The target is a bacterial microcompartment protein homohexamer.

Target sequence: MGDALGLIETQGLVACIEAADAMCKAANVELIGYENVGSGLVTAMVKGDVGAVKAAVESGLEAAQRVGTVVTSLVIARPHNDIQKIVAQYKVTE

Starting nanobody, numbered sequentially along the chain: QVQLVESGGGLVQAGGSLRLSCAASGSTSGILEMGWYRQAPGKQRELVAAIVPGVGTAYADSVKGRFTLSRDNAKNTVYLQMNSLKPEDTAVYYCNVLQAKKYWGQGTQVTVSS

The structures and effects described here are predictions from a structural model, plausible but unverified by experiment.

## Round 1: Leu32Pro

The starting nanobody is our first working design. The model cannot place it reliably on the target, so its Leu32, in CDR1, has no known partners. If it acquires Leu32Pro, which way does binding move?

Downward, the model predicts, so we keep the start. The variant cannot be placed either, and no contacts explain the drop. Proline restricts the backbone and lacks an amide hydrogen, which may suit this loop poorly.

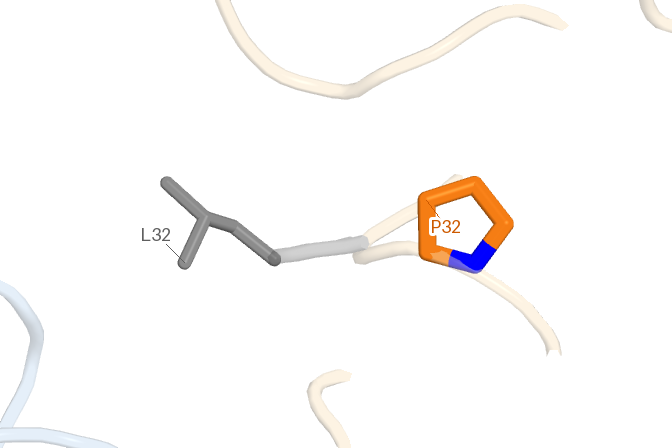
Leu32Pro, with the old binder laid onto the new pose and the old side chain gray, the new orange and target residues blue, though none is close enough to be drawn here. Dashes in these pictures mark polar contacts in a single prediction; some don't hold up in repeat predictions, and the text doesn't count them.

## Round 2: Glu33Gln/Ala100Arg

The binder's Glu33 lies in CDR1 and Ala100 in CDR3, both still without assignable contacts. Is the Glu33Gln/Ala100Arg version a better binder than the working design?

Yes, it is predicted to be better, and both substitutions carry forward. The nanobody now has a defined position: Gln33 rests against the target's Ile17 and hydrogen-bonds to its Tyr34, while Arg100 grazes its Glu30. Removing a negative charge and adding a positive one may suit a surface with several acidic residues, though neither substitution can be credited separately.

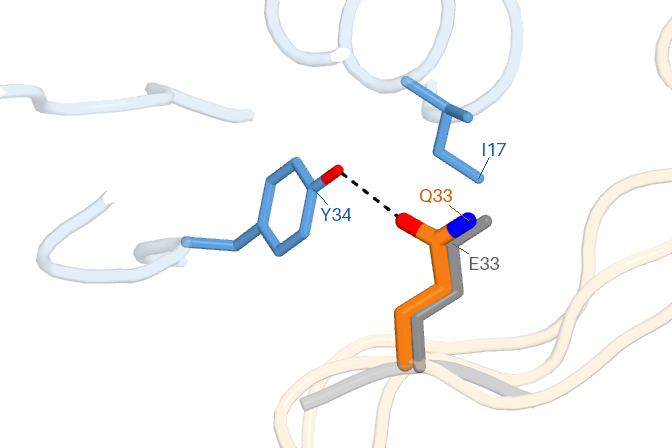
Glu33Gln with the target's Ile17 and Tyr34.

## Round 3: Thr57Ile

The binder's Thr57, in CDR2, only brushes the target's Leu13. Would Thr57Ile be a step backward?

No, in the prediction it is more like standing still, and Thr57 stays. Isoleucine makes the same faint contact. This position probably lies too far toward the edge for a more hydrophobic side chain to bury anything useful.

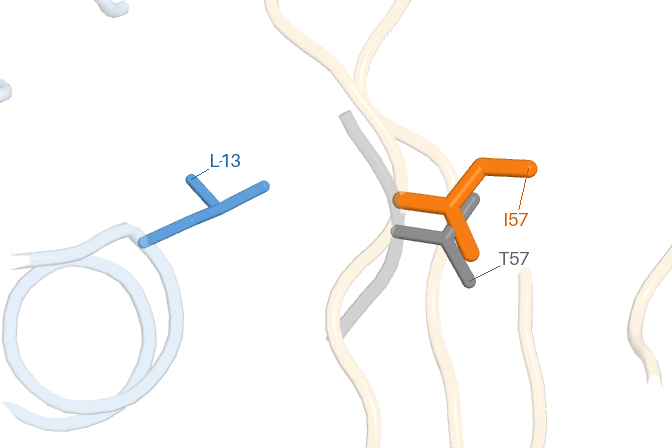
Thr57Ile with the target's Leu13.

## Round 4: Leu98Ala

In CDR3, the binder's Leu98 sits against the target's Leu31. Suppose the working design takes on Leu98Ala: where does binding go?

Upward, most likely, and Ala98 is kept. Alanine hardly reaches Leu31, but its neighbours gain. The binder's Arg100 settles against the target's Glu30 and forms a backbone-to-backbone hydrogen bond with Leu31, and the binder's Lys101 hydrogen-bonds to the target's Asn28. The leucine may have been propping the loop away from the surface, so giving up its contact lets CDR3 lie closer.

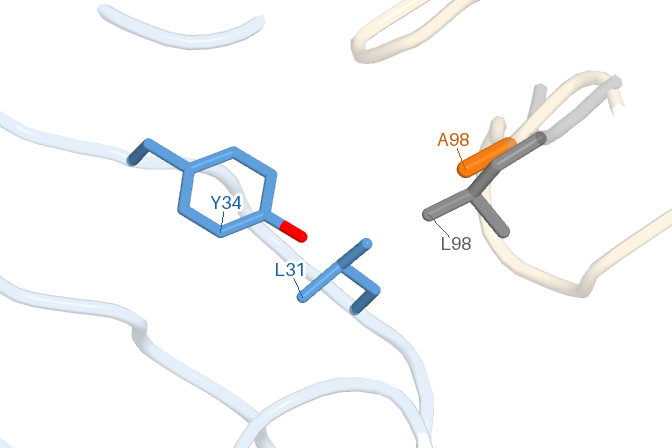
Leu98Ala with the target's Leu31 and Tyr34.

## Round 5: Ala50Ser/Val52Pro

In CDR2, the binder's Ala50 lightly meets the target's Ile17, and Val52 nestles among its Leu13, Ile17 and Tyr34. Does Ala50Ser/Val52Pro make a better binder?

No, the model expects a far poorer one, and the pair is dropped. The variant has no dependable placement. Proline may distort the loop and spoil valine's fit in this hydrophobic patch, while serine brings a polar group to its border. Either or both could be responsible.

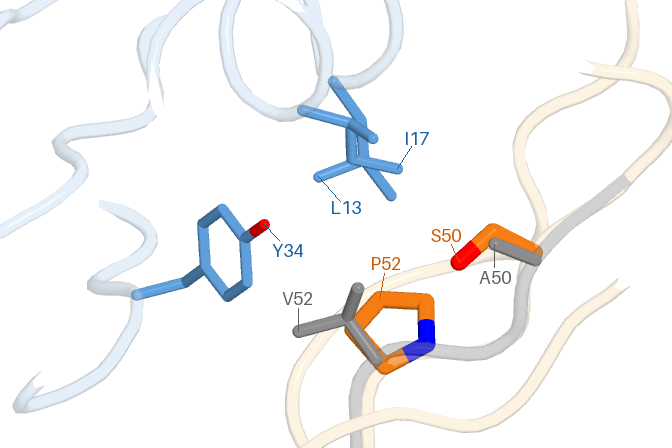
Ala50Ser/Val52Pro, laid onto the earlier design's pose, with the target's Leu13, Ile17 and Tyr34.

## Round 6: Val55Ile

The binder's Val55, also in CDR2, lies against the target's Leu13, Tyr34, Glu35, Asn36 and Val42. Would Val55Ile set the design back?

No, predicted binding stays about level, and we retain valine. Isoleucine reaches the same residues. The site seems to have room for the extra carbon without rewarding it.

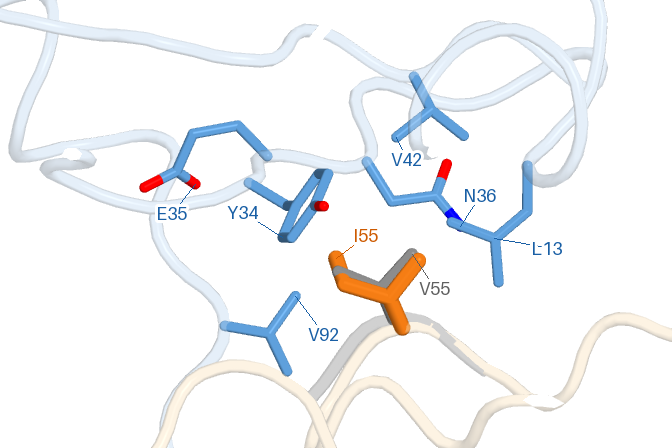
Val55Ile with the target's Leu13, Tyr34, Glu35, Asn36, Val42 and Val92.

## Round 7: Val55Met/Arg100Lys

The binder's Val55 still occupies that site, while Arg100 leans on the target's Glu30 and bonds through its backbone to Leu31. With Val55Met/Arg100Lys, which direction does binding take?

Probably neither: it stays flat, and the working design is unchanged. Met55 loses Leu13 but keeps valine's other partners, and Lys100 reproduces arginine's contacts. Each substitution preserves the character of its position, hydrophobic at 55 and long and positive at 100, which may be why little changes.

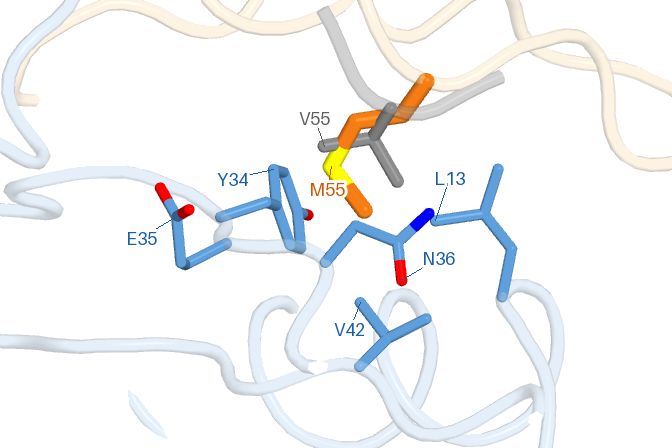
Val55Met with the target's Leu13, Tyr34, Glu35, Asn36 and Val42.

## Round 8: Leu32Ala/Gln99Lys

The binder's Leu32 now presses on the target strand at Leu31, Ile32 and Gly33, and its Gln99, in CDR3, just reaches the target's Leu31. Is the Leu32Ala/Gln99Lys version better than the working design?

Yes, according to the model, and we adopt both substitutions. Ala32 only skims the target's Leu31, Gly33 and Tyr34, and Lys99 has no lasting partner, so the contacts do not explain the gain. A smaller residue at 32 might ease crowding, or the added positive charge might complement nearby acidic residues.

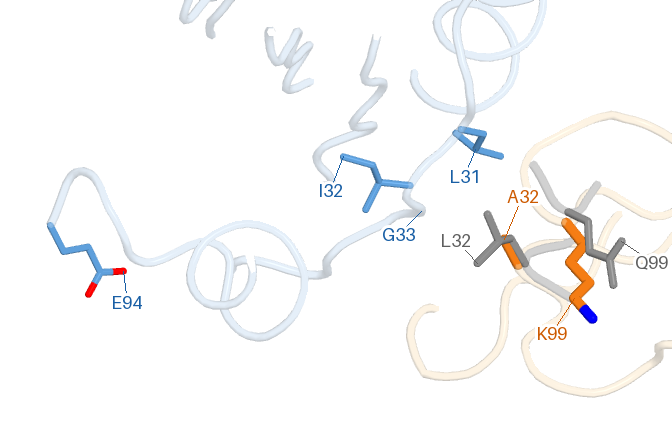
Leu32Ala/Gln99Lys with the target's Leu31, Ile32, Gly33 and Glu94.

## Round 9: Val55Asp/Arg100Ser

The binder's Val55 contacts the target's Leu13, Tyr34, Asn36 and Val42, and Arg100 retains its hold on Glu30 and Leu31. Would Val55Asp/Arg100Ser be a step backward?

Yes, predicted binding worsens sharply, and the pair is rejected. The model can no longer settle on a pose. Aspartate would put a charge against hydrophobic residues, where shedding water is costly, and serine gives up the long positive side chain beside Glu30. We cannot tell which matters more.

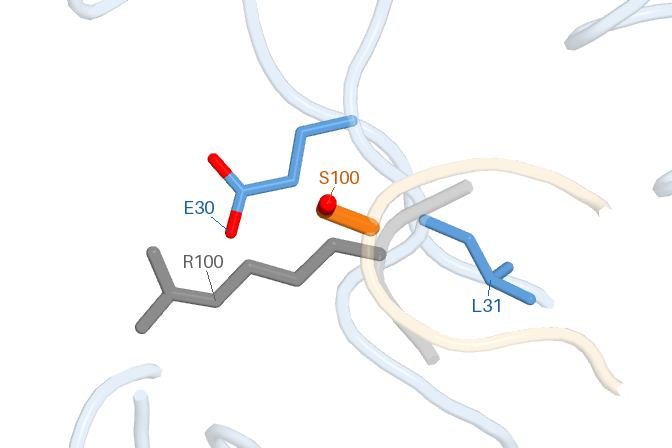
Arg100Ser with the target's Glu30 and Leu31.

## Round 10: Gly54Thr

The binder's Gly54, in CDR2, makes only glancing contact with the target's Asn36. If the working design acquires Gly54Thr, how does binding respond?

It most likely rises, and Thr54 joins the working design. Threonine hydrogen-bonds to the backbone of the target's Tyr34, presumably through its hydroxyl. Anchoring the loop to this strand appears to outweigh a loss elsewhere, as the binder's Ala58 no longer rests on the target's Val14.

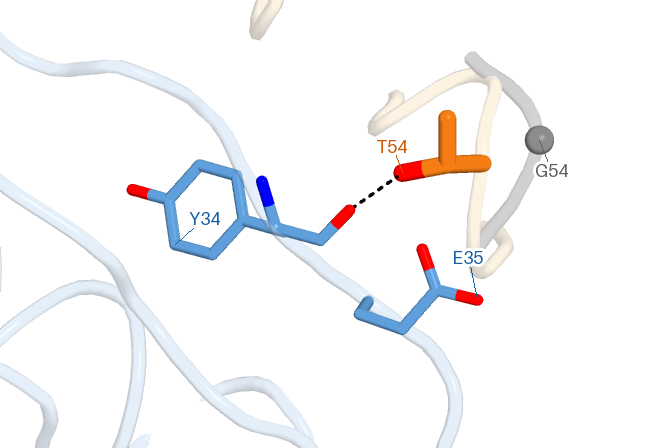
Gly54Thr with the target's Tyr34 and Glu35.

## Round 11: Ser27Arg/Thr54Val

The binder's Ser27, in CDR1, has no consistent target partner, while Thr54 makes the hydrogen bond just described. Does the Ser27Arg/Thr54Val version outdo the working design?

No, it is predicted to bind much more weakly, and neither substitution stays. Arg27 forms a salt bridge with the target's Glu94, but Val54 loses the bond to Tyr34 and merely grazes Asn36. Valine has threonine's shape with a methyl in place of the hydroxyl, so that lost bond is a reasonable suspect, although Arg27 may carry a cost of its own.

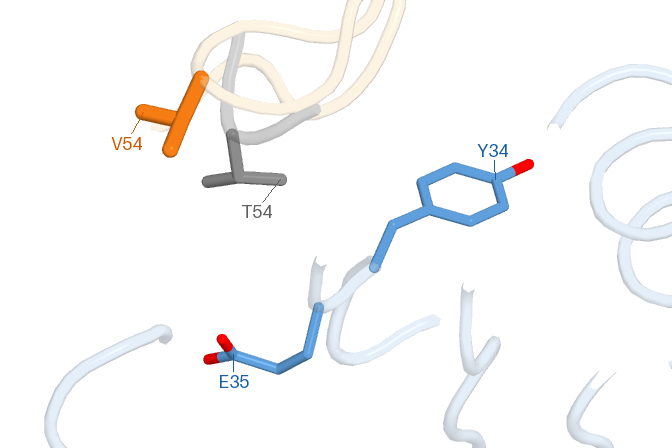
Thr54Val with the target's Tyr34 and Glu35.

## Round 12: Ala32Met/Arg100Gln

The binder's Ala32 sits lightly by the target's Leu31, Gly33 and Tyr34. Its Arg100 lies along the target's Glu30 and Val92, with the backbone bond to Leu31. Would Ala32Met/Arg100Gln lose ground?

Yes, modelled binding worsens, so the working design stands. Met32 presses against the target's Leu31, Ile32 and Gly33, as leucine once did. Gln100 keeps Glu30 and the backbone bond but loses Val92 and the positive charge. Renewed bulk at 32, a neutral residue at 100, or both may explain the decline.

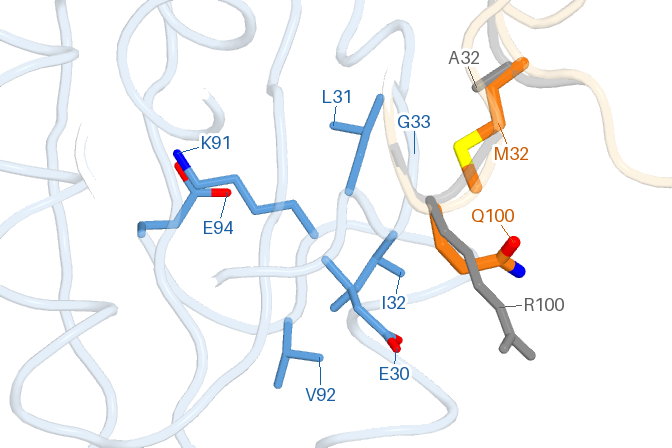
Ala32Met/Arg100Gln with the target's Glu30, Leu31, Ile32, Gly33, Lys91, Val92 and Glu94.

## Round 13: Ala58Ile

The binder's Ala58, in CDR2, rests against the target's Leu13. Which way would Ala58Ile send binding?

Steeply downward, the model predicts, and alanine remains. The variant cannot be placed with any certainty. Isoleucine matches the hydrophobic chemistry here, so the likelier problem is size: its branched side chain may not fit against the target's helix without displacing the binder.

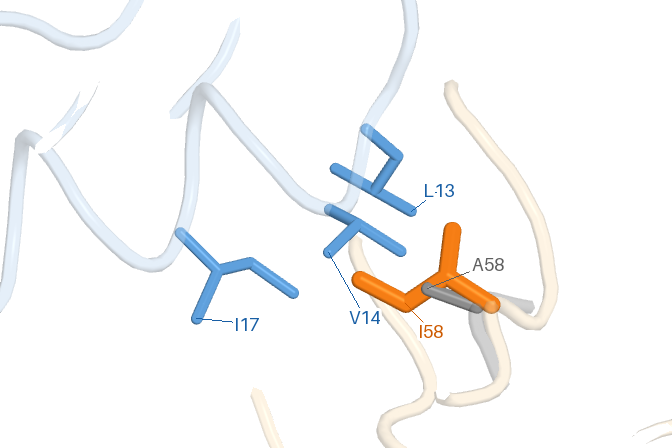
Ala58Ile, laid onto the earlier design's pose, with the target's Leu13, Val14 and Ile17.

## Round 14: Val55Ala

The binder's Val55 continues to meet the target's Leu13, Tyr34, Asn36 and Val42. Is the Val55Ala version a better binder?

No, the two are predicted to be on par, and Val55 stays. Alanine keeps Leu13 and Val42 while letting go of Tyr34 and Asn36. Taken with the isoleucine and methionine variants, this suggests that the site accepts nonpolar side chains of quite different sizes.

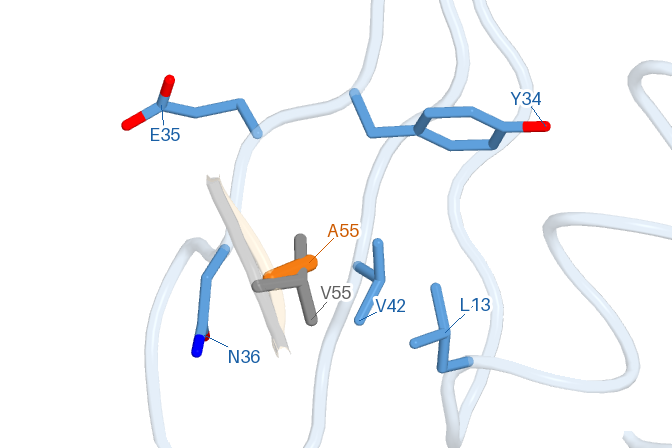
Val55Ala with the target's Leu13, Tyr34, Glu35, Asn36 and Val42.

## Round 15: Lys102Phe

In CDR3, the binder's Lys102 lies against the target's Asp21 and forms a salt bridge with it. Would Lys102Phe be a step backward?

No, the model sees a step forward, and Phe102 is kept. The ring spreads over Ala20, Asp21 and Cys24 on the target's helix. Elsewhere, the binder's Ala32 settles against the target's Tyr34, while the binder's Tyr37 loses its contact and hydrogen bond with Asp21. Covering the nonpolar side of this helix is probably worth more than those polar interactions, which must compete with water.

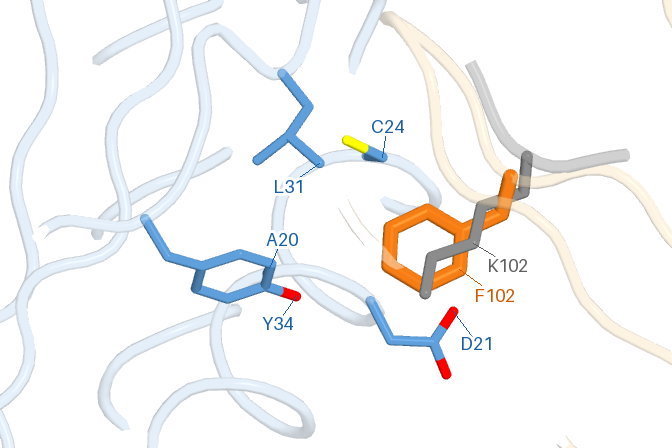
Lys102Phe with the target's Ala20, Asp21, Cys24, Leu31 and Tyr34.

## Round 16: Ala32Phe/Ala58Ile

The binder's Ala32 now touches the target's Tyr34, and Ala58 still touches its Leu13. If the working design acquires Ala32Phe/Ala58Ile, where does binding head?

Far downward, most likely, and both alanines stay. Phe32 covers the target's Leu31 through Tyr34, and Ile58 reaches Leu13, Val14 and Ile17. The binder's Gln33 also gains packing against the target's Tyr34, as does Phe102 against Leu31. However, the binder's Val52 leaves Ile17, and the hydrogen bonds from Thr54 to Tyr34 and from Lys101 to Asn28 disappear. The added bulk seems to shift the binder off these anchors. Ala58Ile was very damaging alone, so the role of Phe32 is uncertain.

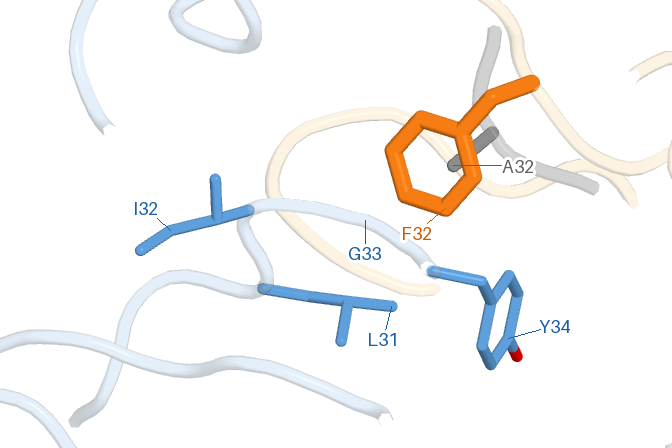
Ala32Phe with the target's Leu31, Ile32, Gly33 and Tyr34.

## The resulting design

The best design overall is the working design from round 15, carrying Leu32Ala/Glu33Gln/Gly54Thr/Leu98Ala/Gln99Lys/Ala100Arg/Lys102Phe. It is predicted to bind far better than the start, and the model is confident of its interface.

Final sequence: QVQLVESGGGLVQAGGSLRLSCAASGSTSGIAQMGWYRQAPGKQRELVAAIVPTVGTAYADSVKGRFTLSRDNAKNTVYLQMNSLKPEDTAVYYCNVAKRKFYWGQGTQVTVSS

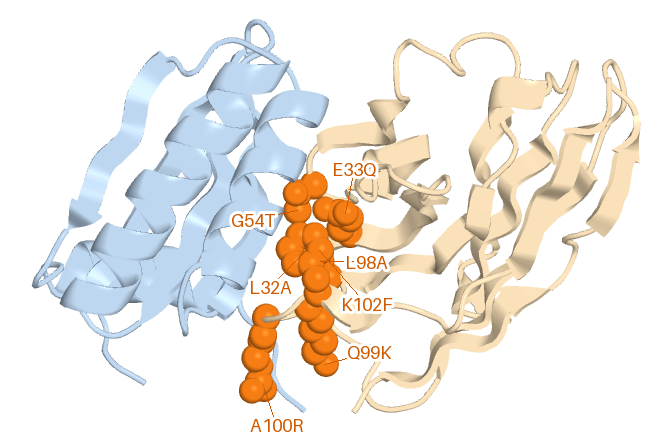
The whole final complex, with the target pale blue, the binder pale orange and the side chains that differ from the start as orange spheres.

## What this target wants

The predictions favor modestly sized nonpolar side chains over the target's Leu13, Val14, Ile17, Tyr34 and Val42, supplied by the binder's framework Leu47 and its Val52, Val55 and Ala58. Position 55 tolerates a range of sizes, whereas 58 does best small. An aromatic ring at binder position 102 suits the helix surface at Ala20, Asp21 and Cys24.

Hydrogen bonds secure this arrangement. The binder's Gln33 and Thr54 both engage the target's Tyr34, Lys101 reaches Asn28 and the backbone of Val29, and position 100 pairs with the backbone of Leu31. A long positive side chain appears preferable at 100, beside the target's Glu30. Alanine is favored at binder position 98, and more tentatively at 32.

The model argues against proline at binder position 32 and isoleucine at 58. From paired substitutions, it also suggests avoiding bulk at 32, proline at 52, a negative charge at 55, and loss of the hydroxyl at 54 or the charge at 100. Above all, the predictions favor side chains that let the loops sit close to the target, even when a larger one would touch more of it.